The starting design was an 81-residue helical minibinder against the carrier domain of AmbE, the AMB antimetabolite synthetase of Pseudomonas aeruginosa.

Target sequence: APANATEAALLEIWKSVLKRPAIGVSDNFFQVGGDSIRLIQMQVMAREAGLAFTLRDVFNHQSIRELARLLAAPA

Starting binder: PSPQERAYRLAKRLLEELERAYPDDPTVQAQVKFFKGAIKYFERKVELIKQGKMSKRDQRMLLLLIESLIEFVEDKLADAQ

Predicted structure:
């Protein structure tokens, strides 16, 4: 279950991009059907929701929980 | 060539240069393999790209692919100091 609003927002984006209703916040993006183009699509949707990160950030932080932790960190 | 075709060729060139520049770096080569998947998506649409008929979503995705490749190259150059 998502622990905060950032995780919840990412969860909904991932469900949409991956066309899957059941995704956990600790699931690895690439193991649940993600690929490079879906990662880029996810980045587009996230920017629309006010969540700014790079594709490199996702490559290095491949779960919702890890990516949300990165987004919560101070610059 | 159209702006869309130029962007597609730029993405391919950046990936090819990255692959050639770091042949023995397994992290780089894993990322090259991963980005080749995204290139295949656009390669399937090469006739639309040549005609300038890419969807707006595909155009945004191609630009982000280019941005990501540039960022990765810049990061590797910074590592070399």
């Amino acid at each position: 279950a998502p622990a905060n609003a950032t995780e919840a927002a990412l969860l909904e984006i991932w469900k949409s991009v991956l066309k899957r209703p059941a995704i956990g916040v600790s699931d690895n993006f690439f193991q649940v059907g993600g690929d490079s183009i879906r990662l880029i699509q996810m980045q587009v949707m996230a920017r629309e929701a006010g969540l700014a990160f790079t594709l490199r950030d996702v490559f290095n932080h491949q779960s919702i929980r890890e990516l949300a932790r990165l987004l919560a960190a101070p610059a | 060539p159209s702006p869309q075709e130029r962007a597609y060729r730029l993405a391919k060139r950046l990936l090819e240069e990255l692959e050639r520049a770091y042949p023995d770096d397994p992290t780089v080569q894993a990322q090259v393999k991963f980005f080749k998947g995204a290139i295949k998506y656009f390669e399937r649409k090469v006739e639309l790209i040549k005609q300038g008929k890419m969807s707006k979503r595909d155009q945004r995705m191609l630009l982000l692919l280019i941005e990501s490749l540039i960022e990765f190259v810049e990061d590797k150059l910074a590592d070399a100091q």

The binder met the target with its second and third helices. On helix 2, F34 lay against target S36, L39 and F59, while Y41 and F42 covered target I37. On helix 3, M61, L64 and L65 gathered around target I40, and E67 and D75 formed salt bridges with target R47 and R56, respectively. All structures and outcomes here were computed by predicting and comparing interfaces, and none was measured. Each design made one swap in the reference, the best design up to that point.

## Design 1: R9L

R9L, on helix 1, scored about level with the reference. Neither side chain kept a steady contact with the target. Elsewhere, binder R57 reached target M45 and E48, among other small shifts, but the swap was not kept.

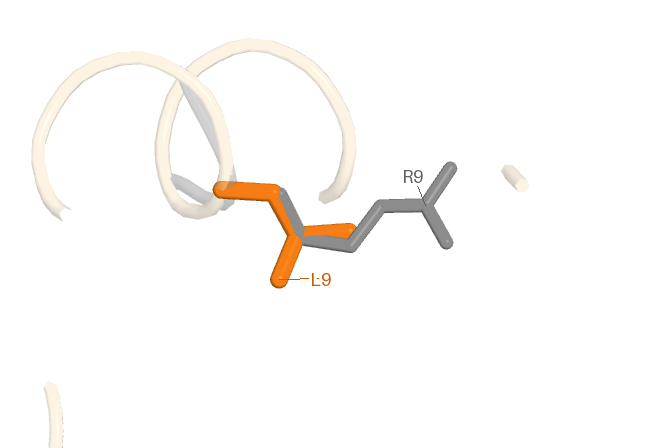
R9L, with the old binder laid onto the new pose, the old side chain gray and the new one orange; target residues, blue in close-ups, are too distant to appear. Throughout, dashed lines are the polar contacts of just the one model drawn; only those that persist from model to model count as bonds in the text.

## Design 2: L64K

Predicted affinity decreased with L64K. On helix 3, the leucine had rested against target I40, Q43 and V44, whereas the lysine design could not be placed reliably. A charge was probably unwelcome on this largely nonpolar patch.

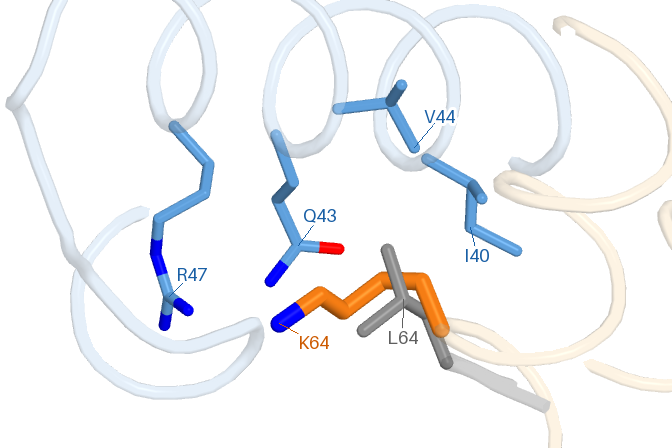
L64K beside target I40, Q43, V44 and R47.

## Design 3: E71T

E71T made little difference to the calculation. The helix 3 glutamate had only grazed target T54, and the pose with threonine was uncertain, so no structural lesson could be drawn. The starting design remained the reference.

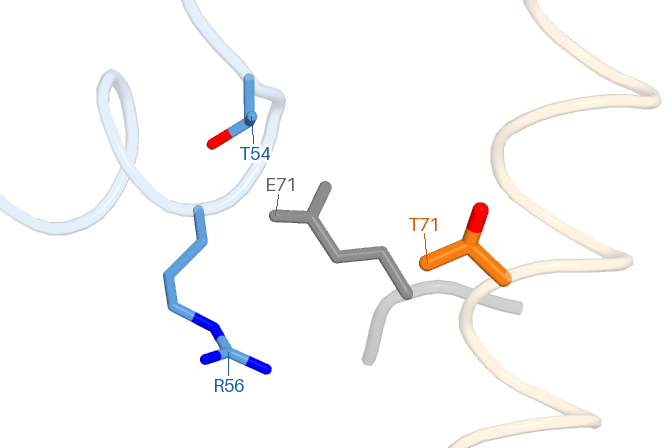
E71T near target T54 and R56.

## Design 4: S68I

The modelled interface improved with S68I. Both side chains touched target L55 from helix 3, but new contacts appeared elsewhere: binder F35, A38 and R57 met target S36, I37 and M45, respectively. The larger side chain may have helped by adjusting how the helices sat. This design became the reference.

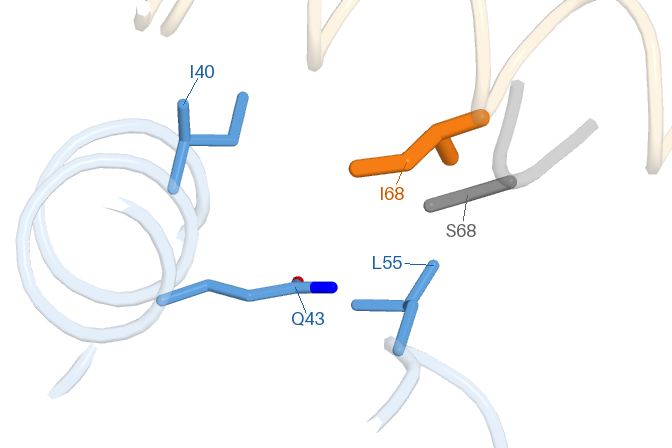
S68I with target I40, Q43 and L55.

## Design 5: L65G

L65G scored far above the reference. The helix 3 leucine had pressed on target I40, while glycine only brushed I40 and V44, and the binder shifted its pose. Binder F35 gained target L39 and F59, and binder Q31 also met F59, although A38 lost target I37 and R57 lost target M45 and E48.

Glycine usually costs helix stability and packing. Here, the leucine had plausibly acted as a wedge, and removing it let helix 2 settle onto the target's hydrophobic surface. The new reference carried S68I and L65G.

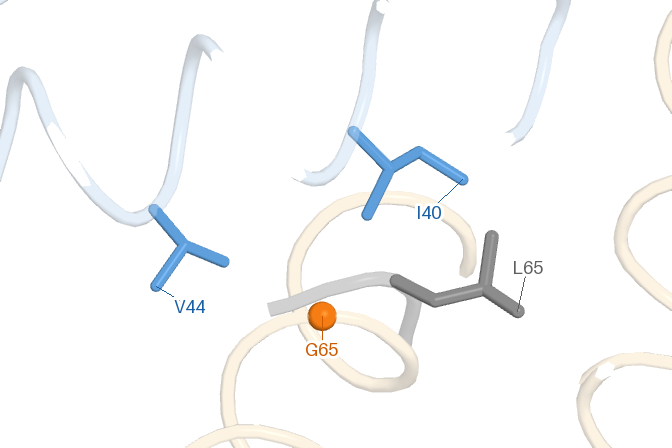
L65G by target I40 and V44, with the old binder laid onto the new pose.

## Design 6: I68Y

I68Y was slightly disfavored by the calculation. In the shifted pose, isoleucine contacted target Q43, V44, R47 and L55. Tyrosine kept the first three and hydrogen-bonded to R47, but it lost L55, and binder E71 lost its salt bridge to R47. The new bond apparently did not quite repay those losses.

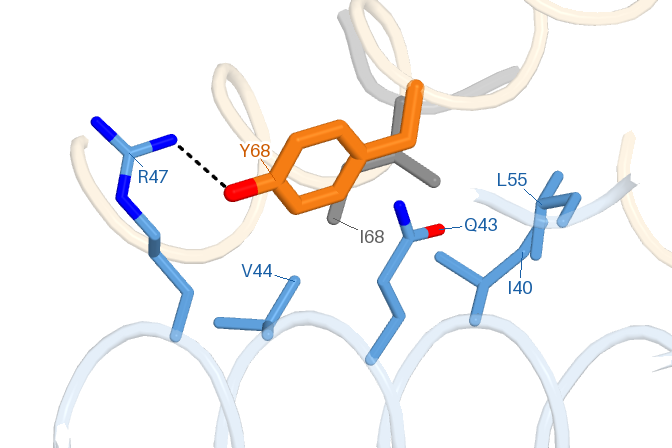
I68Y among target I40, Q43, V44, R47 and L55.

## Design 7: F34E

F34E was predicted to diminish binding sharply. The ring on helix 2 had spanned target F30, D35, S36, L39 and F59, and glutamate retained only the backbone hydrogen bond to S36. Binder F35, A38 and F42 each lost a contact too, suggesting that the ring had anchored this whole stretch of helix.

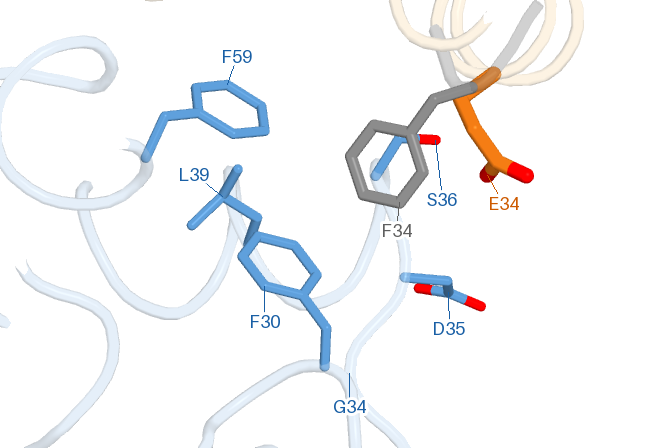
F34E facing target F30, D35, S36, L39 and F59.

## Design 8: M61N

With M61N, predicted affinity held about steady. Methionine on helix 3 had touched target V44 and E48, and the shorter asparagine reached only V44. A long nonpolar side chain seemed dispensable here, but the reference kept M61.

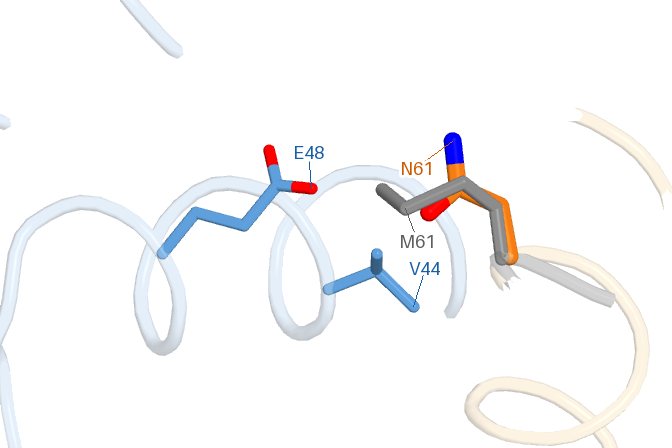
M61N next to target V44 and E48.

## Design 9: F34N

F34N scored below the reference. Like glutamate, asparagine kept the backbone bond to target S36, gave up all the ring's packing and cost the same neighboring contacts. Lost packing therefore seemed harmful even without a charge. The milder penalty may reflect the absence of repulsion from target D35, or a salt bridge gained between binder R57 and target E48.

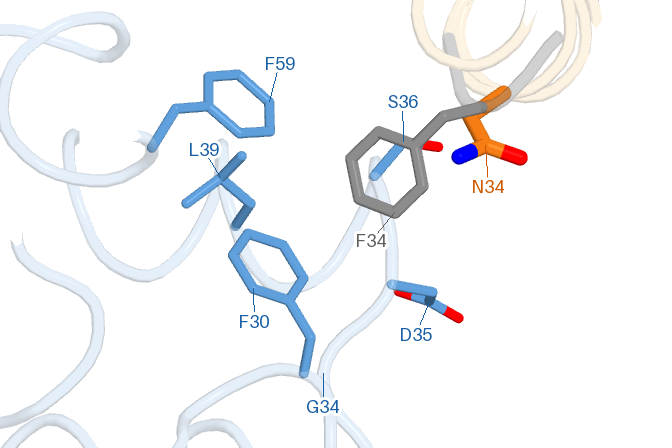
F34N facing target F30, D35, S36, L39 and F59.

## Design 10: D79W

The calculation was indifferent to D79W, which was not kept. Near the end of helix 3, aspartate had formed a salt bridge with target R56, a residue that tryptophan merely skimmed. That charge pair was probably a minor contributor, as exposed salt bridges often are.

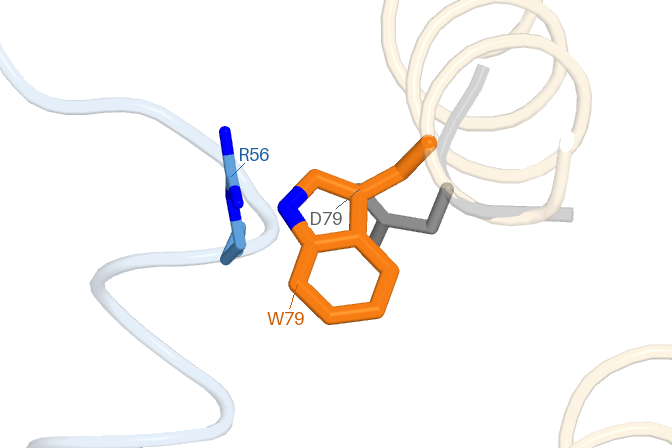
D79W beside target R56.

## Design 11: F35W

F35W scored on a par with the reference. From helix 2, both rings covered target S36, L39, I40, L55 and F59. The site had room for a larger aromatic, but the extra bulk reached no new residue, and phenylalanine stayed.

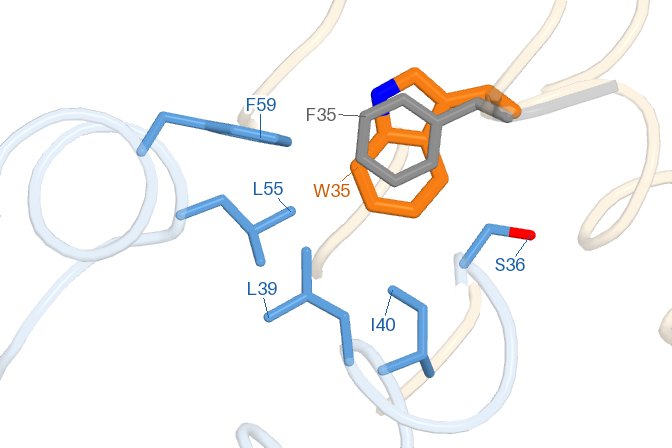
F35W against target S36, L39, I40, L55 and F59.

## Design 12: F35L

Predicted binding was also essentially unchanged by F35L. Leucine made only glancing contact with target S36, L55 and F59. Gains elsewhere may have compensated, as binder A38, R57 and L64 added contacts with target S36, E48 and R47, respectively. The reference stood.

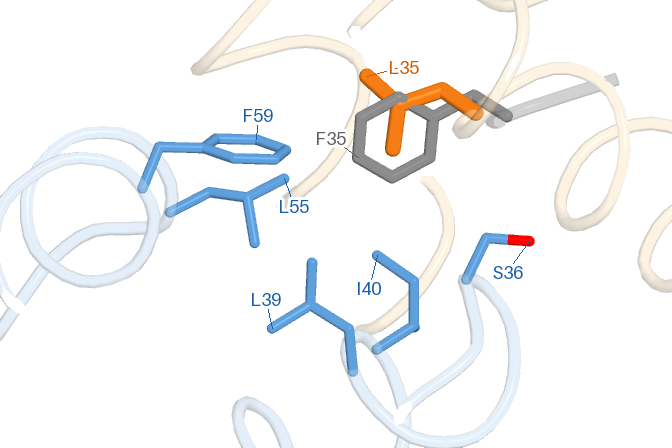
F35L against target S36, L39, I40, L55 and F59.

## Design 13: F72L

The modelled interface deteriorated greatly with F72L. The helix 3 phenylalanine had bridged target L55, R56 and F59, and leucine held only L55. Binder Q31 and F35 also lost their respective contacts with target F59 and L55. Hydrophobicity alone seemed insufficient here without the ring's reach and flat face.

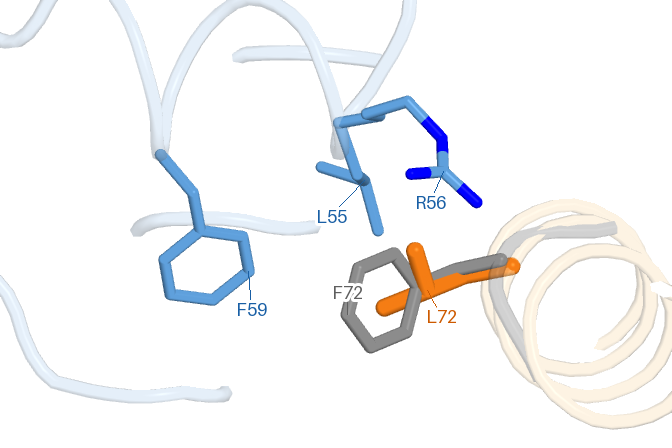
F72L with target L55, R56 and F59.

## Design 14: R57Y

The calculation disfavored R57Y, on helix 3. Neither residue held a steady target contact, so direct interactions did not explain the result. The cost may have been indirect, since binder F35 and F42 left target I40 and binder M61 left target E48.

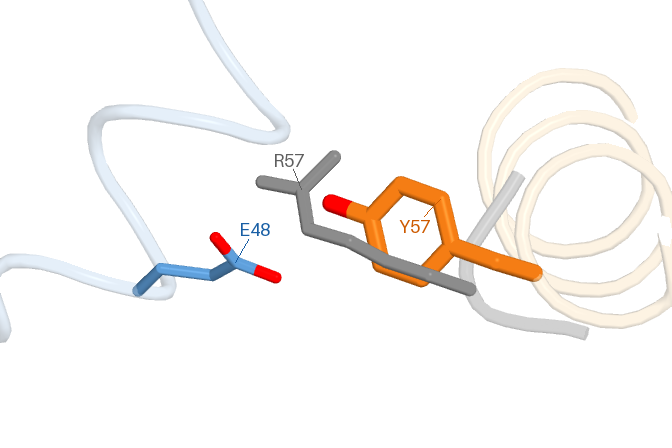
R57Y near target E48.

## Design 15: F35T

Predicted affinity decreased steeply with F35T. Threonine gave up the ring's broad coverage and scarcely reached target S36. Given that tryptophan and leucine were tolerated, the position seemed to need a sizeable hydrophobic side chain, aromatic or otherwise. Threonine is small, polar and less suited to a helix.

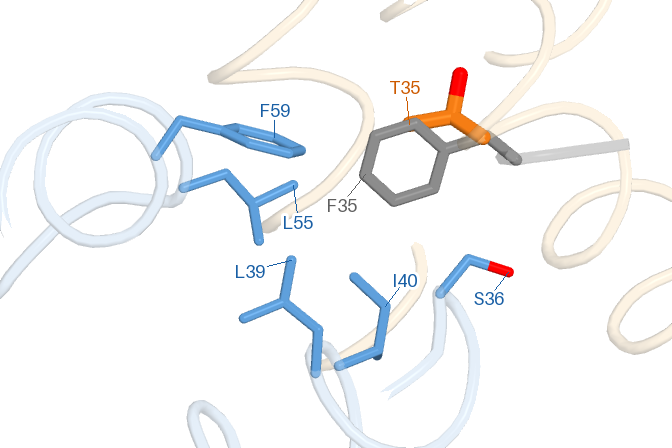
F35T with target S36, L39, I40, L55 and F59.

## Design 16: F34Y

F34Y came out about even with the reference in the calculation. Tyrosine preserved the ring's packing and added hydrogen bonds to the backbone of target G34, D35 and S36, while binder M61, L64 and I68 each lost a contact. Those losses, or the cost of taking a hydroxyl out of water, may have offset the bonds. F34 was retained.

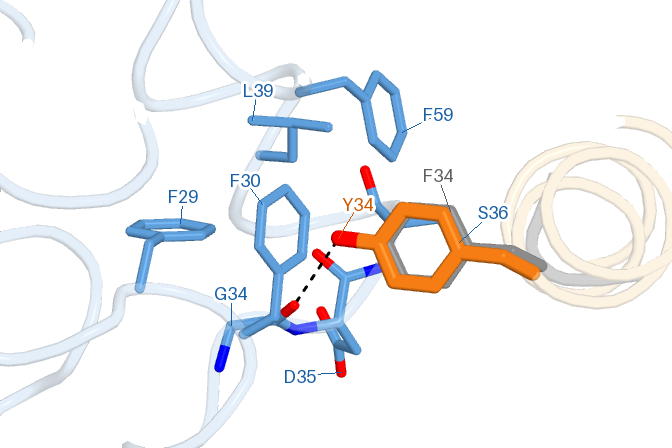
F34Y among target F30, G34, D35, S36, L39 and F59.

## Design 17: G65I

G65I scored far below the reference. Glycine had sat just within reach of target I40 and V44, and with isoleucine no dependable pose emerged. Together with the earlier leucine, this suggested that bulk at position 65 obstructed the preferred fit.

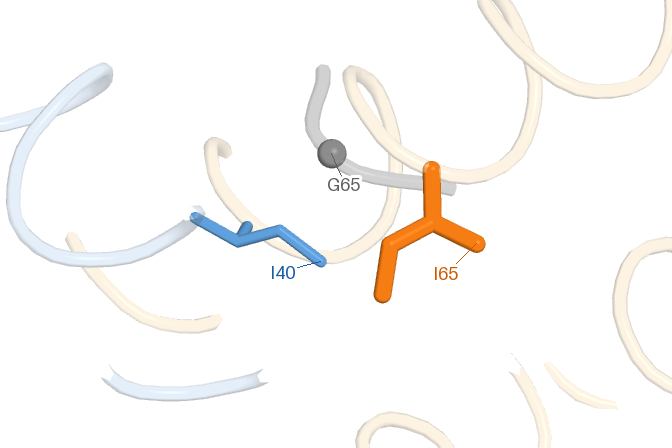
G65I by target I40, with the old binder laid onto the new pose.

## Design 18: I68S

I68S was predicted to boost binding and was kept. Serine gave up packing against target Q43, V44 and R47, but held L55 and hydrogen-bonded to Q43. Binder Y41 also gained a hydrogen bond to target Q41, although binder Q31 and E71 lost their respective contacts with target F59 and R47.

This reversed the swap from design 4. Isoleucine had been favored alongside L65, but serine was favored alongside G65, probably because the shifted pose gave a small polar side chain a partner.

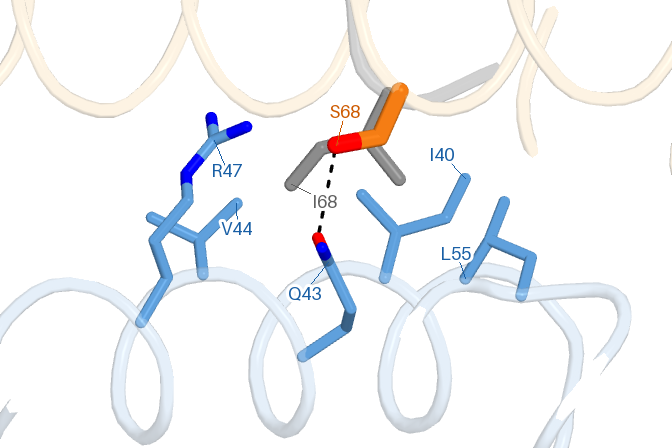
I68S among target I40, Q43, V44, R47 and L55.

## The final design and what the target favors

Design 18 was the best overall. It scored far above the start, with a confidently predicted interface, and differed from it only by L65G.

Final binder: PSPQERAYRLAKRLLEELERAYPDDPTVQAQVKFFKGAIKYFERKVELIKQGKMSKRDQRMLLLGIESLIEFVEDKLADAQ

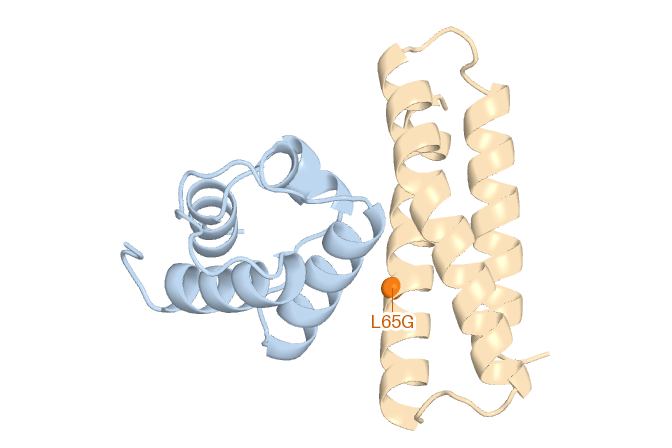
The final complex, with the target pale blue, the binder pale orange and the L65G site marked by orange spheres.

The predictions favored three large hydrophobic binder residues, at 34, 35 and 72, converging on target F59 and its surroundings. Position 34 did best with phenylalanine or tyrosine, position 35 accepted phenylalanine, tryptophan or leucine, and position 72 strongly preferred phenylalanine to leucine. They also favored leaving room opposite target I40 and V44, with glycine at binder 65 and, in that setting, serine at 68 to bond with target Q43.

The swaps tried at binder 9, 61, 71 and 79 mattered little. The predictions argued against glutamate or asparagine at 34, threonine at 35, bulk at 65, tyrosine at 57 and, at least in the starting pose, lysine at 64. Because the preference at 68 reversed after the binder shifted, earlier gains deserve retesting whenever the pose changes.